# A minibinder against a Lokiarchaeota Roadblock/LAMTOR2 domain protein

The starting design is a helical minibinder of 80 residues that rests its third and fourth helices against a Roadblock/LAMTOR2 domain-containing protein from a Candidatus Lokiarchaeota archaeon. All structures and outcomes here are computed, not measured, and real binding may differ.

Target: MRDRLISHSQVSYFLNKVIQNFPNFAAGVVADKNGFPLASKITHNFPYREQDLALEAIADERNFIPSSQYVKVKRSLNQNGTIKLLLILHKPNQYVNGFKKLKNIIRRQILF

Starting design: SEAEAEAEKLLREIFKEAGMVGKITLESLRKLIEKKGFSGVLEALEKAGVTSPSNYEKVKDIMHEVLVEEFRKRKAKEAQ

In silico complex, binder last:
């Protein structure tokens, strides 16, 4: 099999397209299965780091980022589950838009 | 320290192959990670013209060693 590069600019573009659908966006990351952050976007007041997001994205049972304050949205971006998306959304209205659009963005992309 | 020396040699080889003559060291990489995060280093590689998938993965492996070190420092701080 030929090696395939998934560049930072491609992943960042994908993440920005996802983010546009969530007005309550606080932070997000795309990470590989080892917890390496491929791209991230973090709002100014978010108190956790990119590496914390990436580890949270691949964790089944970790809870570094408290669900009491945030909605955590975890998705696999490819069939074998080696690329993960984590979105952190602010909770106060408990209204979260864009999940249908997220599903469609993930389904239609060919990057991963 | 042997792993660090091997990592610096590999960094220099990768950037030399990309046509960059620069002072990329493990220390400058750590400083860049502190300033721009791990994904920011990937952005810098792309801008520098490091597009070979194998070289890209080698740099990710080097940064993984740094990430492990950061995790250990965080745990030591929490244990006091």
């Amino acid at each position: 099999m030929r090696d395939r590069l998934i560049s930072h600019s491609q992943v960042s573009y994908f993440l920005n397209k996802v983010i546009q659908n969530f007005p309550n966006f606080a932070a997000g990351v795309v990470a590989d299965k080892n917890g390496f952050p491929l791209a991230s976007k973090i709002t100014h007041n978010f108190p956790y780091r990119e590496q914390d997001l990436a580890l949270e994205a691949i964790a089944d049972e970790r809870n570094f980022i408290p669900s009491s304050q945030y909605v955590k949205v975890k998705r696999s971006l490819n069939q074998n589950g080696t690329i993960k998306l984590l979105l952190i959304l602010h909770k106060p209205n408990q209204y979260v838009n864009g999940f249908k659009k997220l599903k469609n963005i993930i389904r239609r992309q060919i990057l991963f | 320290s042997e792993a660090e020396a091997e990592a610096e040699k590999l960094l220099r080889e990768i950037f030399k192959e990309a046509g960059m003559v620069g002072k990329i060291t493990l220390e400058s990489l750590r400083k860049l990670i502190e300033k721009k995060g791990f994904s920011g280093v990937l952005e810098a590689l792309e801008k520098a013209g490091v597009t070979s998938p194998s070289n890209y993965e080698k740099v990710k492996d080097i940064m993984h060693e740094v990430l492990v070190e950061e995790f250990r420092k965080r745990k030591a701080k929490e244990a006091q």

Binder F38, L42, K60 and M63 surround F36, on a target loop. Helix 3 also hydrogen-bonds to target H8, S9 and E50, while helix 4 runs from target L5 to D52. Each design is compared with the parent sequence, the best so far, and replacements always refer to the binder.

## Contacts with target H8, S9 and F36

The first design, E43->S/E46->P, changes a glutamate lying against target H8 and another hydrogen-bonded to target S9. After these replacements, the binder likely binds far more loosely. It has no reliable placement, plausibly because proline cannot make those hydrogen bonds and disturbs helix 3.

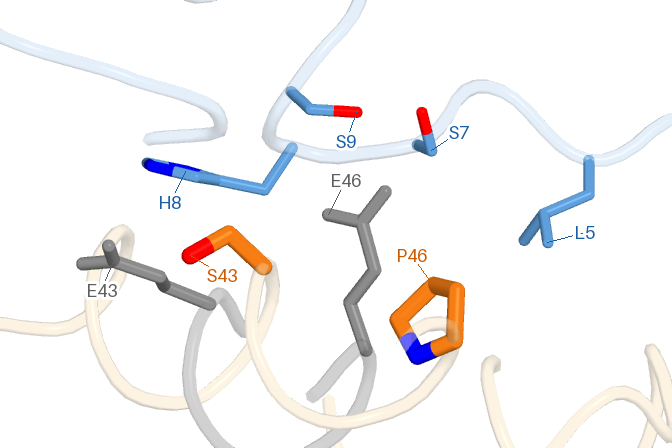
E43->S/E46->P overlaid on the parent pose near target H8 and S9, with old side chains gray, new ones orange and target residues blue. Dashes in these pictures mark polar contacts in a single prediction; the text goes by what most predictions agree on, which may be fewer bonds.

In L42->M/S54->A/K60->A, the leucine touches target F36 and L38, the serine has no steady contact, and the lysine touches F36 and forms a salt bridge with target D32. This variant is thought to be much less able to bind. Its position is uncertain, and losing the lysine's charge and reach may contribute.

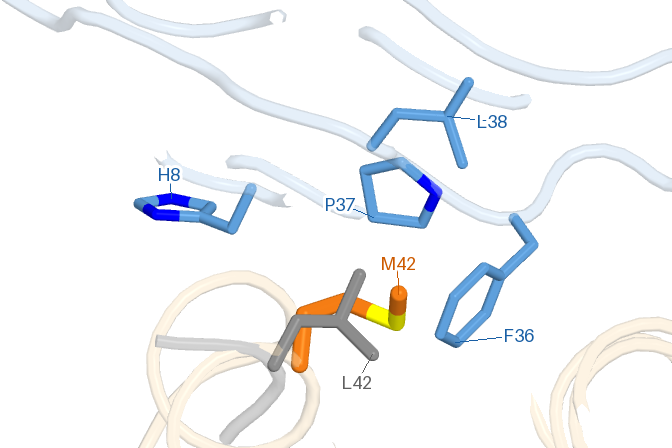
L42->M beside target F36 and L38.

F38->A/E46->D/Y56->P alters the ring against target F36, P37 and Q51, the glutamate at target S9, and the tyrosine at target L5 and H8. Predicted binding worsens sharply. No clear pose emerges, as might be expected when aromatic surface is removed and proline enters a helix.

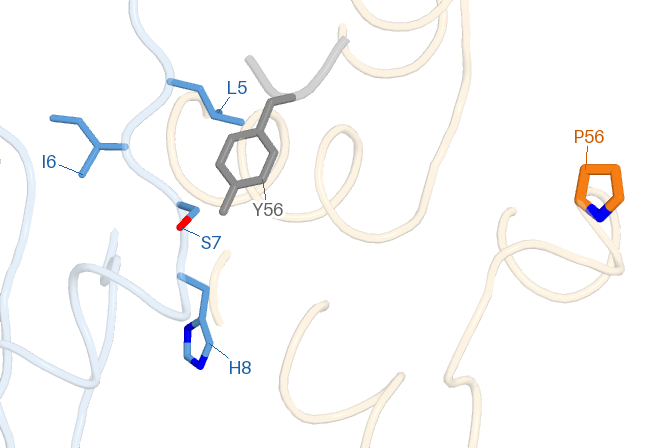
Y56->P overlaid on the parent pose near target L5 and H8.

E43->K/S54->A/Y56->F changes the glutamate at target H8, the non-contacting serine, and the tyrosine bonded to the H8 backbone. With these in place, the binder appears to fall far short of the parent sequence. The model cannot place it reliably. Losing the tyrosine hydroxyl could matter, but that change is not isolated.

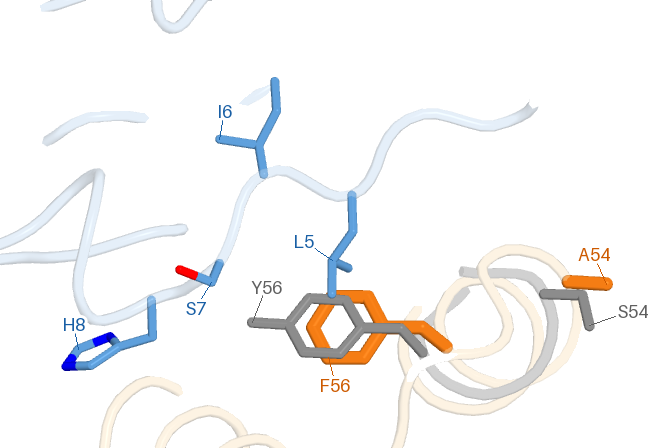
Y56->F/S54->A overlaid on the parent pose near target L5 to H8.

## The surface around target F36 and Q51

F38->Y/K75->L changes the ring against target F36, P37 and Q51, and a lysine without steady contact. Against the parent sequence, it likely wins on binding by a wide margin, and both replacements are carried forward. Binder Y38 keeps the same contacts, including a backbone hydrogen bond to target E50, and binder L75 has no steady partner. The contacts do not explain the gain, and neither replacement can be credited alone.

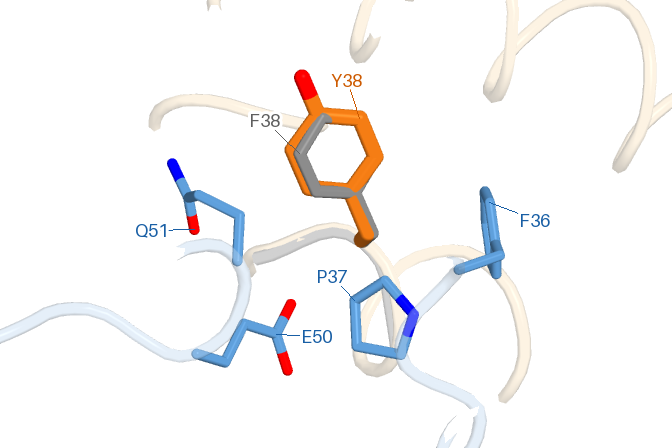
F38->Y among target F36, P37, E50 and Q51.

In the new parent sequence, L67 touches target F36 and Q51, and F71 touches target Q51 and L55. The L67->Q/F71->T variant shows much poorer predicted binding. The glutamine keeps F36 and hydrogen-bonds to the backbone of target G35, but the threonine only grazes the ring's former partners. The new bond apparently cannot make up for the lost nonpolar surface.

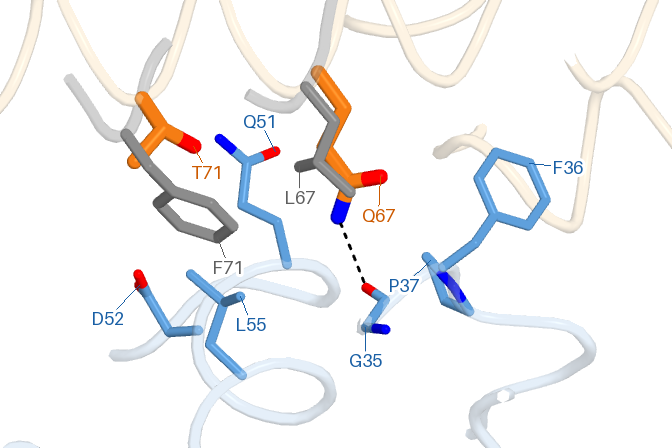
L67->Q/F71->T near target G35, F36, Q51 and L55.

L42->E/H64->I/R74->K alters the leucine on target F36 and L38, a histidine on target N34 and F36, and an arginine paired with target D52 but close to the like-charged R49. After this, the binder likely binds far more weakly. Its pose is unresolved, perhaps because burying a carboxylate against nonpolar side chains is costly.

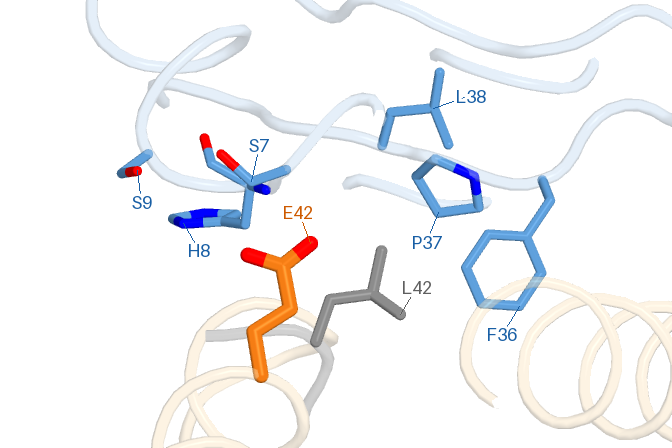
L42->E overlaid on the parent pose near target F36 and L38.

S39->N/H64->I/F71->V changes a serine that touches target A39 and hydrogen-bonds to target E50, the same histidine, and the ring on target Q51 and L55. The variant is thought to bind far less well, and no dependable pose is found. Asparagine may crowd the serine's site, while valine offers less reach than phenylalanine.

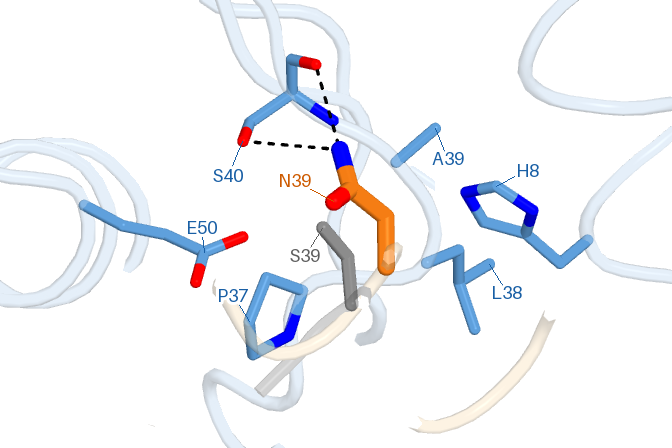
S39->N near target A39 and E50.

Y56->N/F71->S replaces the rings lying against target L5 and against target Q51 and L55. Computed binding drops steeply, leaving the placement uncertain. Small polar side chains probably cover the target's leucines poorly.

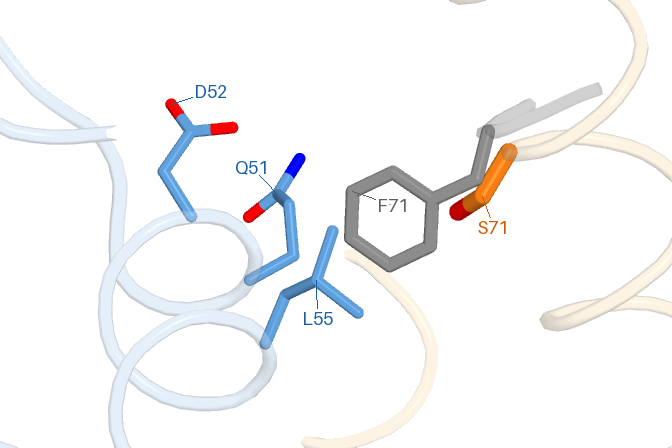
F71->S overlaid on the parent pose near target Q51 and L55.

K60->I/H64->I/L67->M changes a row of residues along target F36, including the partner of target D32. With these in place, the binder is predicted to trail the parent sequence by far. It adopts a different pose, with the new side chains against target residues including F14, V18, F22 and L87. A more uniformly hydrophobic face may have lost the polar cues that select the original site.

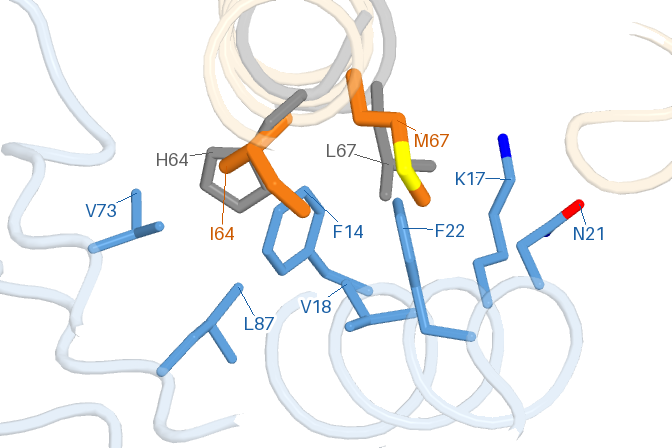
L67->M/H64->I in superposed binders beside target F14, V18, F22 and L87.

## Helix 3 and the ends of helix 4

S39->Q/E46->Q alters the serine bonded to target E50 and the glutamate that, in this parent, hydrogen-bonds to target S7, H8 and S9. Against the parent sequence, it likely loses heavily on binding, and its pose is unclear. Glutamine may be too long at binder position 39, and at 46 it is a weaker hydrogen-bond acceptor than a carboxylate.

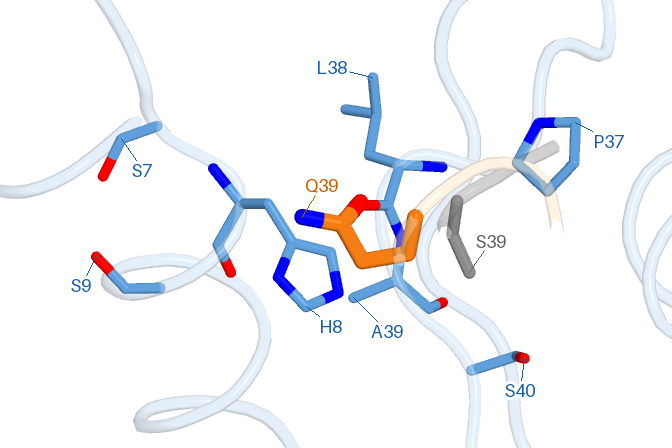
S39->Q overlaid on the parent pose near target H8, L38 and A39.

G37->A/E43->K changes a loop glycine that skims target E50 and the glutamate on target H8. The variant shows far poorer computed binding and no settled position. The turn into helix 3 may need glycine's flexibility, although these effects cannot be separated.

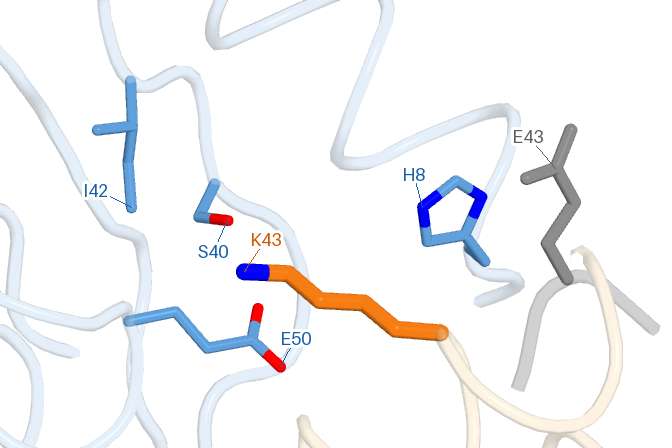
E43->K overlaid on the parent pose near target H8 and E50.

L42->M/R74->K makes conservative changes to the residues meeting target F36 and L38 and target D52. After them, the binder likely binds much more loosely. With no trustworthy pose, the cause is unclear, though leucine's branched shape or arginine's broad charged group may matter.

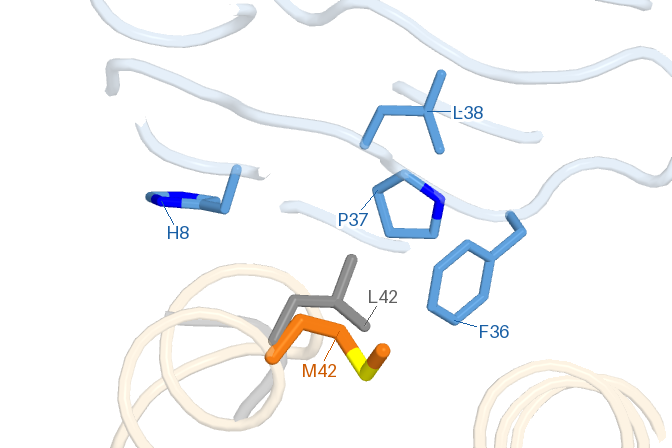
L42->M next to target F36, P37 and L38.

E43->Y/E70->P/L75->F changes the glutamate on target H8, another that pairs with target R49 and hydrogen-bonds to target Q51, and the non-contacting leucine. The variant is thought to be far less able to bind. Its placement is unreliable, and proline, which removes the salt bridge and could kink helix 4, is a plausible cause.

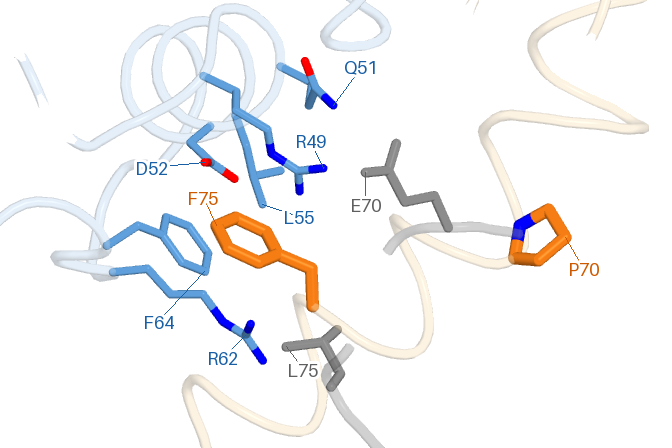
E70->P/L75->F overlaid on the parent pose near target R49, Q51, R62 and F64.

Y38->F/Y56->V/R74->E alters the ring at target F36 and P37, the ring on target L5, and the partner of target D52. Predicted binding worsens greatly, with no well-defined pose. Glutamate could repel D52, and valine may not reach L5, so the result does not isolate the hydroxyl at binder position 38.

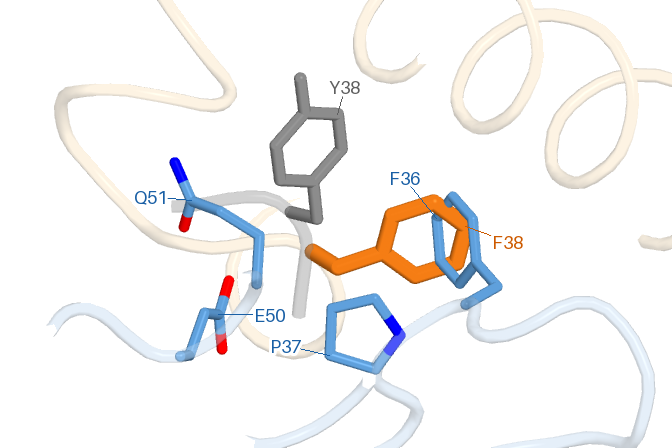
Y38->F overlaid on the parent pose near target F36, P37 and Q51.

E34->D/E43->K/P53->I changes a helix 2 glutamate without steady contact, the glutamate on target H8, and a proline on target L5. With these in place, the binder is predicted to outbind the parent sequence, and all are kept. Binder D34 makes no steady contact, K43 still meets H8, and I53 extends over target D3, R4 and L5. Elsewhere, binder F71 gains target G35 and binder R74 gains target L55 and F64, while binder L67 loses target Q51. Isoleucine's wider coverage may help, but its share is unknown. Lysine at 43 is evidently tolerated here, suggesting that the accompanying changes mattered in the earlier designs containing it.

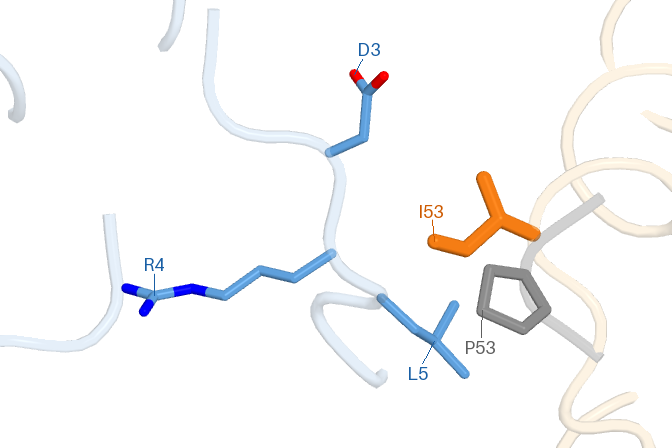
P53->I beside target D3, R4 and L5.

## What the target wants from a binder

The best design overall carries E34->D/F38->Y/E43->K/P53->I/K75->L. It has a confidently modelled interface and is predicted to bind far better than the start.

Final design: SEAEAEAEKLLREIFKEAGMVGKITLESLRKLIDKKGYSGVLKALEKAGVTSISNYEKVKDIMHEVLVEEFRKRLAKEAQ

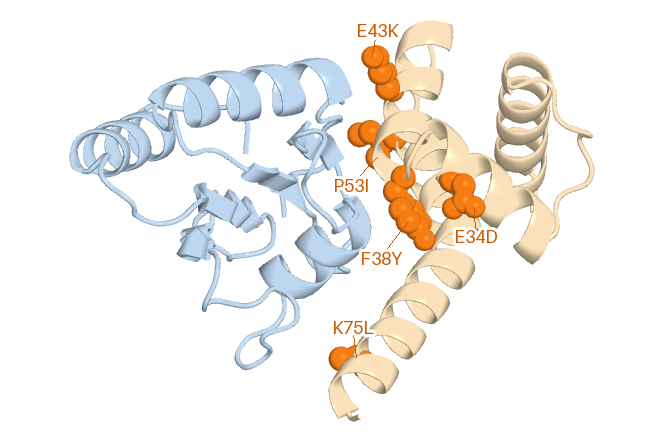
The final complex, with the target pale blue, the binder pale orange and side chains that differ from the start as orange spheres.

Because every design combines replacements, preferences at single positions remain inferences. The predictions favor enclosing target F36 with an aromatic ring at binder position 38 and nonpolar L42, M63 and L67. They also favor bulky side chains at both ends of helix 4: binder I53 and Y56 over target L5, F71 against target L55, and L75, which in the final model reaches target R62 and F64.

Around this core, the favored binder has a small serine at 39 for target E50 and a glutamate at 46 for target S7 to S9. Binder K60, E70, R74 and E78 complement the charges of target D32, R49, D52 and R62, respectively. The predictions argue against proline within the contact helices, added bulk at binder positions 37 and 39, shrinking the aromatic side chains, substituting binder L42, and trading the polar residues beside target F36 for hydrophobic ones.